# Side-chain edits to a minibinder against a bacterial ABC transporter ATPase

A tryptophan on a helix near the C-terminus marked the binding site on the target, a bacterial ABC transporter ATPase. The binder was a 79-residue miniprotein. All structures and changes in binding described here were predicted, and none was measured.

Target sequence: MEILQAKALTNQARVWIYQADRKLNDQEVACITRKLEKWQKEWNTHGRPLYSEAWVEDQLFLILAVDESQQPASGCSIDSSVHFIRQIGNRINVNFFDRMNFAYQDTQGQVHLTTDKEISRLYKKGLIHNDTLFYDTTITTKGKWKNQKLIPLKESWHQRFL

Starting binder: GPISMEELEREFRRAARRAARARRRRRRRRARRHESADYYYQRMLEILQEFLDASPGLSREDRRRAYDLFFRQLRAFRQ

Structure prediction before any mutation:
């Protein structure tokens, strides 16, 4: 067994982003983080361990990352992660799989949620505007998530729902 | 070279057909009924991002069109 600490995954690592449908409190984040740490050590493809990271970010996003240059995630690996995350969500009444739940920041940097059905009303009322920063949950690499996760509404796919 | 919007649409449709077949198999087994939608979504994201990465000079309008196609295909599969 190696004593060396594992290196952080590179920016090319594949990420899966699961957004909660409500903000998580500190106790929930701590609990999920502990569960992720145990689970990701056993996360595998055909019995071979994946080189992975797993964390909760901004009290909203459950993120899995894999260095696919070493060992790519299989369909079964993805299915097992979805099953695990759904079990977490069921225990705390959170839906991590509602793809029409959108996160954005107000002018003070506070994170809010809206939906495909509500975003137009917020825009017409001036509660969000062309420069409002939205989280791009369609990103699939760690580097893009780290550097480009927030995009102005005017440059974002979220516009299609206005 | 980079794939066209028509090829992108074909790739989304191919992914949808594979997901539908997987969904039918899982229904017969009754073992993990919710997974096909999540699998399809993740596959769609891969296809979309591969297209965008292969097309760095894509206009803002064409990027919007790719996302429009993505969300239309995703909605059609959920029905």
């Amino acid at each position: 067994m190696e004593i060396l600490q594992a290196k952080a995954l590179t920016n090319q690592a594949r990420v899966w982003i699961y957004q909660a449908d409500r903000k998580l409190n500190d106790q929930e984040v701590a609990c999920i983080t502990r569960k992720l740490e145990k689970w990701q050590k056993e996360w595998n493809t055909h019995g071979r361990p994946l080189y992975s990271e797993a964390w909760v970010e901004d009290q909203l996003f459950l993120i899995l990352a894999v260095d696919e240059s070493q060992q790519p995630a299989s369909g079964c690996s993805i299915d097992s992660s979805v099953h695990f995350i759904r079990q977490i969500g069921n225990r705390i009444n959170v839906n991590f799989f509602d793809r029409m739940n959108f996160a954005y920041q107000d002018t003070q940097g506070q994170v809010h949620l809206t939906t495909d059905k509500e975003i137009s009303r917020l825009y017409k009322k001036g509660l969000i505007h062309n420069d409002t920063l939205f989280y791009d949950t369609t990103i699939t690499t760690k580097g893009k998530w780290k550097n480009q996760k927030l995009i102005p509404l005017k440059e974002s796919w979220h516009q299609r729902f206005l | 070279g980079p794939i066209s919007m028509e090829e992108l649409e074909r790739e989304f449709r191919r992914a949808a057909r594979r997901a539908a077949r997987a969904r039918r198999r899982r229904r017969r087994r009754r073992a993990r009924r919710h997974e096909s939608a999540d699998y399809y979504y993740q596959r769609m994201l891969e296809i979309l991002q591969e297209f965008l990465d292969a097309s760095p000079g894509l206009s803002r309008e064409d990027r919007r069109r790719a996302y429009d196609l993505f969300f239309r295909q995703l909605r059609a599969f959920r029905q």

The binder met the target mainly through its second and third helices, and the starting sequence served as the first lead. Every edit refers to the binder, and the residues it contacted belong to the target.

1. Leu45Lys, Glu46Asp, Arg64Lys and Arg72Asn spanned both helices. Leu45 had rested on target Thr138, Glu46 had paired with Arg14, Arg64 had grazed Gln159, and Arg72 had sat near the like-charged Arg160. The design scored level with the current lead. Lys45 hydrogen-bonded to the target's Thr137 backbone, Asp46 kept the salt bridge, Lys64 lost contact, and Asn72 hydrogen-bonded to Arg160. Hydrogen bonds lost by binder Gln42 and Tyr67 may have offset the gains.

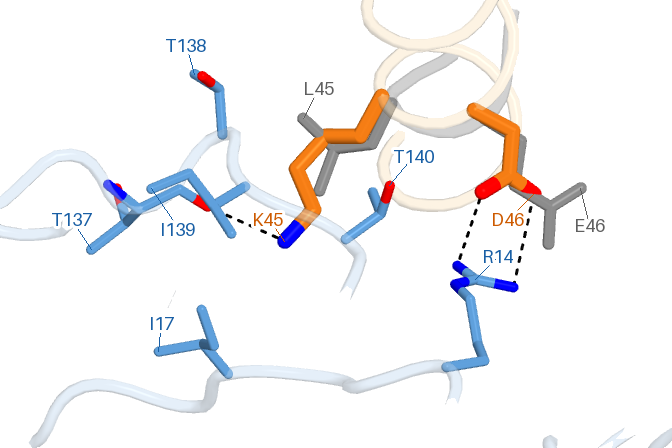
Leu45Lys and Glu46Asp near target Arg14, Thr137 and Thr138, with old side chains gray, new ones orange and target residues blue. Throughout, dashed lines are the polar contacts of just the one model drawn; the text follows the consensus of the predictions, so the two can differ.

2. Arg26Glu, Glu46Asp and Phe71Trp came next. Arg26 had brushed target Asp79, Glu46 had paired with Arg14, and Phe71 had lain against Met100, Trp157, Arg160 and Phe161. The ranking hardly moved. Glu26 made no lasting contact, Asp46 held the bridge, and Trp71 also reached target Thr138. The patch apparently had room for the larger ring, without a net benefit here.

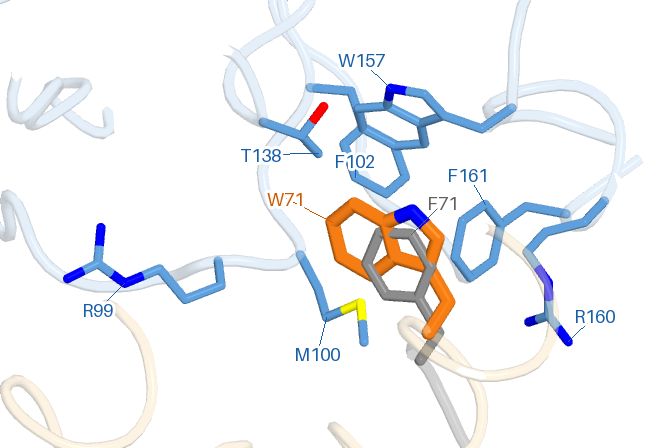
Phe71Trp among target Met100, Thr138, Trp157, Arg160 and Phe161.

3. Arg32Ile and His34Gly altered the loop before helix 2, and Asp38Asn the helix itself. Arg32 had skimmed target Asp79, His34 had hydrogen-bonded to Arg86, and Asp38 had touched Val82 and Phe97 while pairing with Arg99. Predicted binding was essentially unchanged. Ile32 and Gly34 made little or no contact, while Asn38 stayed on target Val82 and hydrogen-bonded to Arg99. A neutral polar group seemed able to stand in for the charge.

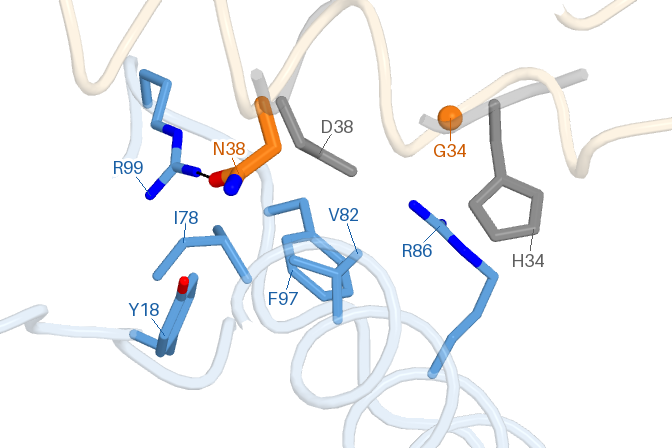
Asp38Asn and His34Gly near target Val82, Arg86, Phe97 and Arg99.

4. Glu35Met, Asp38Phe, Tyr67Gln and Leu74Met were combined. Glu35 had lightly touched target Asp79 and His83, Asp38 had paired with Arg99, Tyr67 had met Thr138 and Trp157, and Leu74 had grazed Met100. The design ranked far lower. The binder could not be placed reliably, so no contacts explained the drop. Losing both the polar group at 38 and the ring at 67 was a plausible cause.

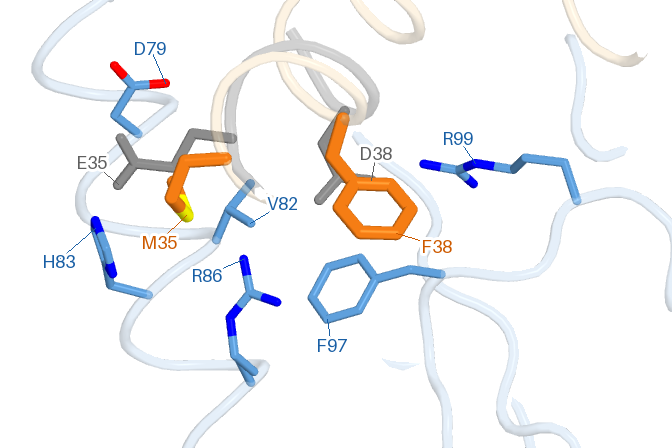
Asp38Phe and Glu35Met with target Asp79, Val82, Phe97 and Arg99.

5. Glu35Ser, Asp53Asn and Tyr67Glu replaced, respectively, a marginal contact with target Asp79 and His83, a salt bridge to Lys144, and a ring against Thr138 and Trp157. The set was expected to hurt binding. Ser35 hydrogen-bonded to target Asp79 and touched Val82, Asn53 kept only a hydrogen bond to Lys144, and Glu67 retained only Trp157. Either the lost charge pair or the lost aromatic surface could have been responsible.

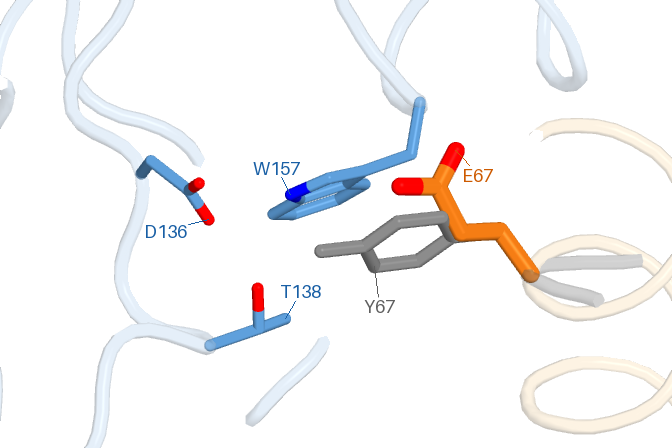
Tyr67Glu beside target Asp136, Thr138 and Trp157.

6. Tyr39Arg, Glu46Asp and Leu74Asn followed. Tyr39 had lacked a stable partner, Glu46 had paired with target Arg14, and Leu74 had just reached Met100. The result was comparable by the score. Arg39 hydrogen-bonded to the target's Gly75 backbone and paired with Asp79, while Asp46 and Asn74 behaved much like their predecessors. The cost of taking charged groups out of water may have cancelled the new bridge.

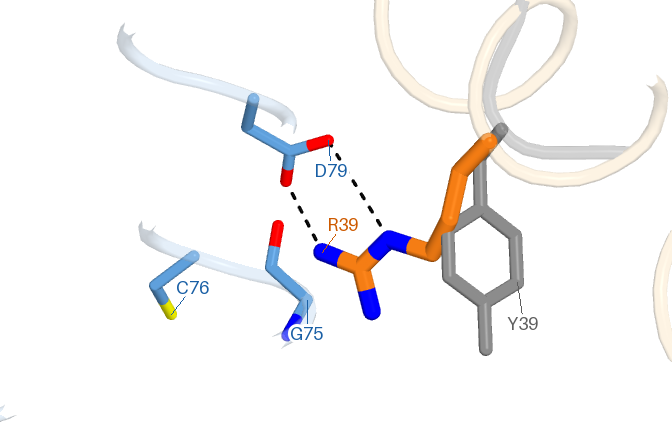
Tyr39Arg near target Gly75, Cys76 and Asp79.

7. Glu35Trp, Tyr39Arg and Phe71His changed a residue skirting target Asp79, another without a steady partner, and the ring in the Trp157 patch. The design ranked alongside the current lead, which was still the starting sequence. Trp35 only brushed target Asp79, Arg39 again paired with it, and His71 lost Met100 but kept Trp157, Arg160 and Phe161. The smaller ring seemed tolerated, although the bridge could have masked a cost.

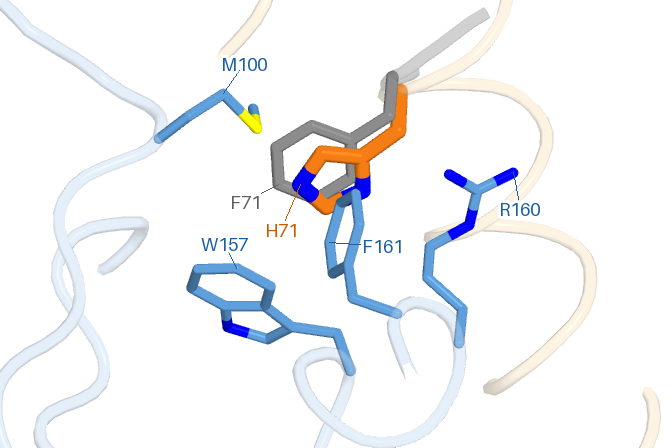
His in place of Phe71 (Phe71His) among target Met100, Trp157, Arg160 and Phe161.

8. Glu35Pro, Asp38Glu and Tyr41Leu clustered around the start of helix 2. Glu35 had grazed target Asp79 and His83, Asp38 had met Val82, Phe97 and Arg99, and Tyr41 had leaned on Arg99. The design scored above the current lead and replaced it. The new side chains kept nearly the same partners, but binder Ser36 now hydrogen-bonded to target Asp79, and binder Tyr39 settled on Gly75. Those contacts had also appeared in design 2, so they were not a sufficient explanation. Proline may have stiffened the loop, or the longer glutamate may have reached Arg99 more comfortably.

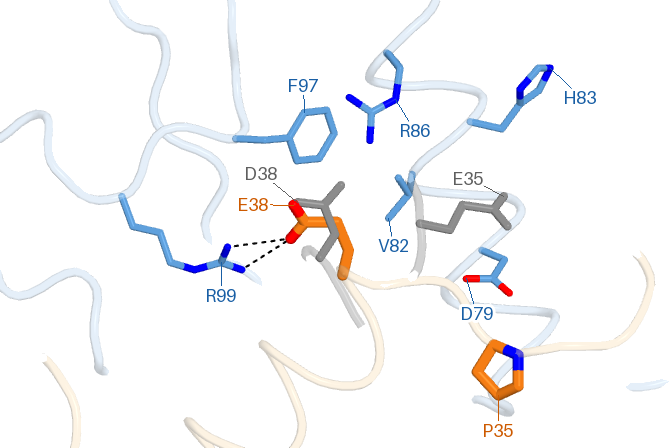
Asp38Glu and Glu35Pro near target Asp79, Val82, Phe97 and Arg99.

9. Leu45His, Gln49His and Phe71Met were made in the new lead. Leu45 had covered target Thr138 and Thr140, Gln49 had hydrogen-bonded to Thr138's backbone and side chain, and Phe71 had touched Thr138 and the Trp157 patch. Binding was predicted to be weaker. Both histidines bonded to the target's Thr138 backbone, but the bond to its side chain vanished, and Met71 no longer reached it. A poorer fit around that threonine was a possible reason.

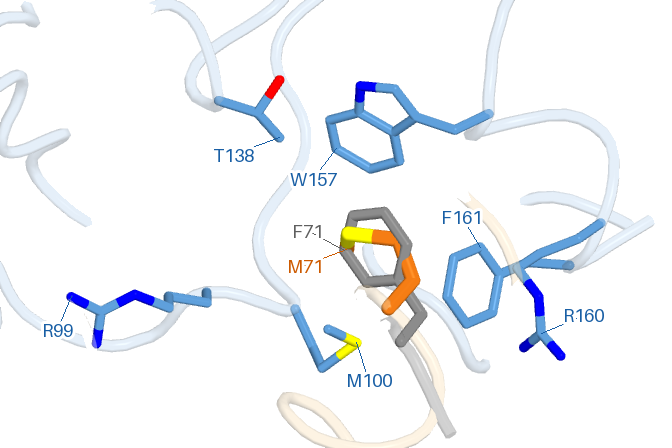
Phe71Met among target Thr138, Trp157, Arg160 and Phe161.

10. Gln49Glu, Phe71Trp and Arg75Glu were tested together. Gln49 had bonded to target Thr138, Phe71 had occupied the Trp157 patch, and Arg75 had paired with Asp116 close to the like-charged Arg160. The edits were expected neither to help nor to hurt. Glu49 turned to target Thr140 and Lys144, Trp71 added Arg99 and Met100, and Glu75 paired with Arg160. The acids appeared to trade one set of polar partners for another.

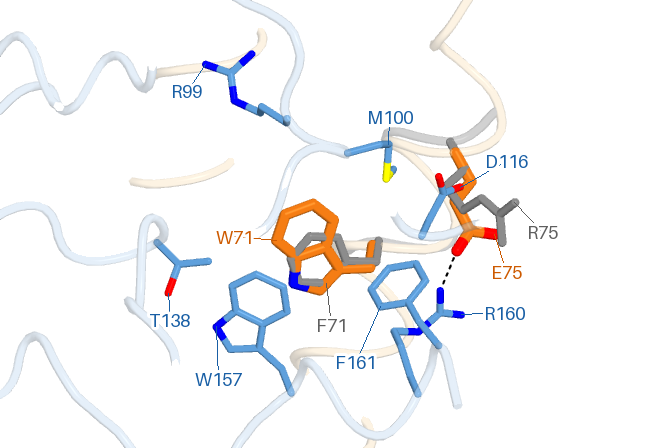
Phe71Trp and Arg75Glu near target Met100, Asp116, Trp157 and Arg160.

11. Glu38Asp, Tyr39Leu and Phe71Tyr touched both helices. Glu38 had met target Val82, Phe97 and Arg99, Tyr39 had lain on Gly75 and Ile78, and Phe71 had sat in the Trp157 patch. The design was far inferior by the score. Asp38 kept only target Phe97, Leu39 moved to Val82, and Tyr71 gained Met100 but lost Thr138 and Arg160. Binder Leu41 also left Arg99. Aspartate had reached Arg99 in the starting design, so its effect probably depended on its neighbours. The added hydroxyl at 71 may also have fitted poorly.

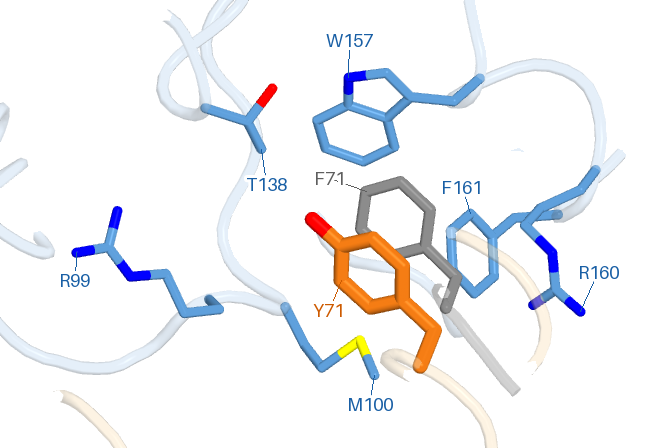
Phe71Tyr among target Met100, Thr138, Trp157, Arg160 and Phe161.

12. Pro35Ile, Glu38Ala and Tyr39Val altered residues that had, in turn, grazed target Asp79, paired with Arg99, and covered Gly75 and Ile78. The design ranked lower. Ile35 lost contact, Ala38 touched only target Phe97, and Val39 shifted to Asp79 and Val82. Binder Ser36 and Leu41 lost their partners too. Alanine could not bond to Arg99, and this end of the helix probably lost its seating, despite a new bridge from binder Arg43 to Asp79.

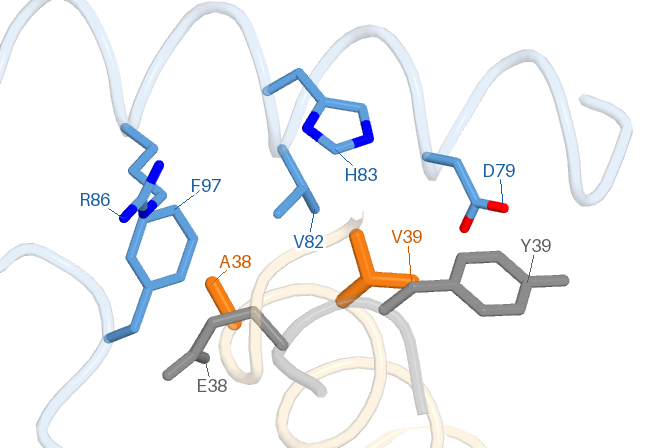
Glu38Ala and Tyr39Val near target Asp79, Val82 and Phe97, with the old binder overlaid on the new pose.

13. Pro35Asp, Gln49Leu, Tyr67Lys and Arg78Lys were introduced. Pro35 had brushed target Asp79, Gln49 had bonded to Thr138, Tyr67 had rested on Thr138 and Trp157, and Arg78 had met Asp98 and Met100. The design scored below the current lead. The pose shifted, Asp35 made no lasting contact, and Leu49 could not hydrogen-bond. Lys67 paired with target Asp136 and bonded to Thr138, while Lys78 kept the old partners. Losing the amide at 49, the ring at 67 or the proline may have outweighed those gains.

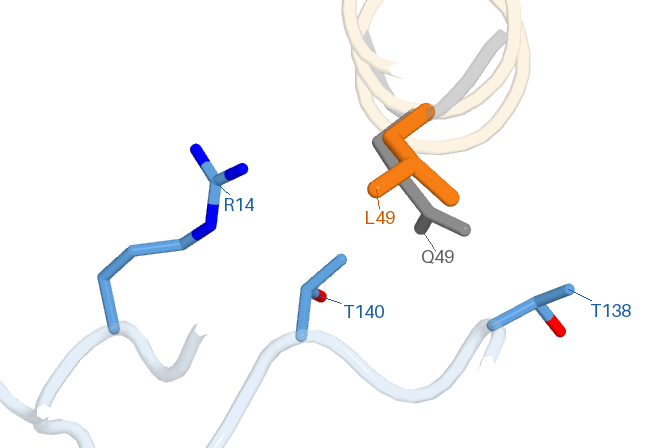
Gln49Leu near target Arg14, Thr138 and Thr140, with the old binder overlaid on the new pose.

14. Arg26Glu, Glu38Asp, Leu45Val and Phe71Trp formed another set. Arg26 had lain near target Arg86, Glu38 had paired with Arg99, Leu45 had covered Thr138 and Thr140, and Phe71 had filled the Trp157 patch. The design was predicted to bind more weakly. Glu26 had no steady partner, Val45 kept only target Thr138, and Trp71 extended to Arg99, Met100 and Phe102. Asp38 swung to Arg86, leaving Val82 and Arg99 as in design 11, which made it the likeliest liability.

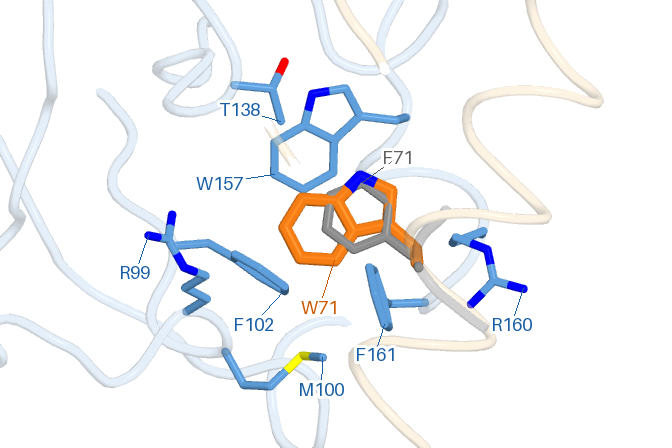
Phe71Trp among target Arg99, Met100, Phe102, Trp157 and Phe161.

15. Leu45Val, Glu46Asp, Phe71Trp and Arg78Tyr were combined. Leu45 had covered target Thr138 and Thr140, Glu46 had paired with Arg14, Phe71 had filled the Trp157 patch, and Arg78 had paired with Asp98 beside Met100. Predicted to bind more tightly, this design became the current lead. Val45 kept target Thr138, Asp46 kept its bridge, and Trp71 added Met100 and Phe102. Tyr78 lay along Asp98, Arg99 and Met100 and hydrogen-bonded to the Phe97 and Arg99 backbone. The other edits had appeared in level or inferior designs, so Tyr78 was the likeliest contributor, although it was never tested alone.

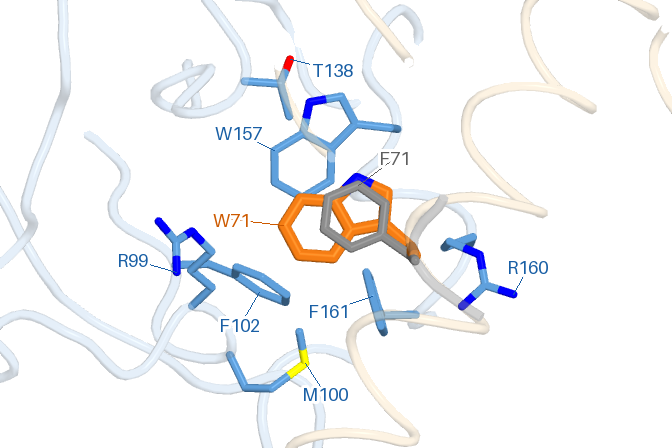
Phe71Trp among target Met100, Phe102, Thr138, Trp157, Arg160 and Phe161.

Design 15 was the best overall and ranked far higher than the start, with a confidently predicted interface. It carried Glu35Pro, Asp38Glu, Tyr41Leu, Leu45Val, Glu46Asp, Phe71Trp and Arg78Tyr.

Final binder: GPISMEELEREFRRAARRAARARRRRRRRRARRHPSAEYYLQRMVDILQEFLDASPGLSREDRRRAYDLFWRQLRAFYQ

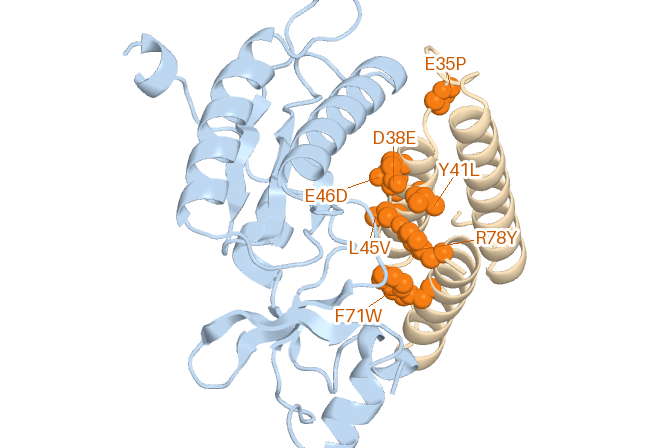
The final complex, with the target pale blue, the binder pale orange and the side chains differing from the start as orange spheres.

For this target, the predictions favored aromatic side chains on binder helix 3: tyrosine at 67 against target Trp157, tryptophan or phenylalanine at 71 in the adjoining patch, and tyrosine at 78 along the Phe97–Met100 loop. On helix 2, they favored glutamate at 38 reaching target Val82 and Arg99, tyrosine at 39 over Gly75, a nonpolar residue at 45, and a hydrogen-bonding glutamine at 49 beside Thr138, with proline at 35 in the preceding loop. Binder acids at 46, 53 and 68 matched target Arg14, Lys144 and Arg160, and binder Arg75 matched Asp116.

The predictions argued against nonpolar residues at binder position 38, any arrangement that drew it away from target Arg99, and removal of the ring at 67. Additional salt bridges did not reliably improve the ranking. Because edits always came in groups, each of these preferences remained an inference.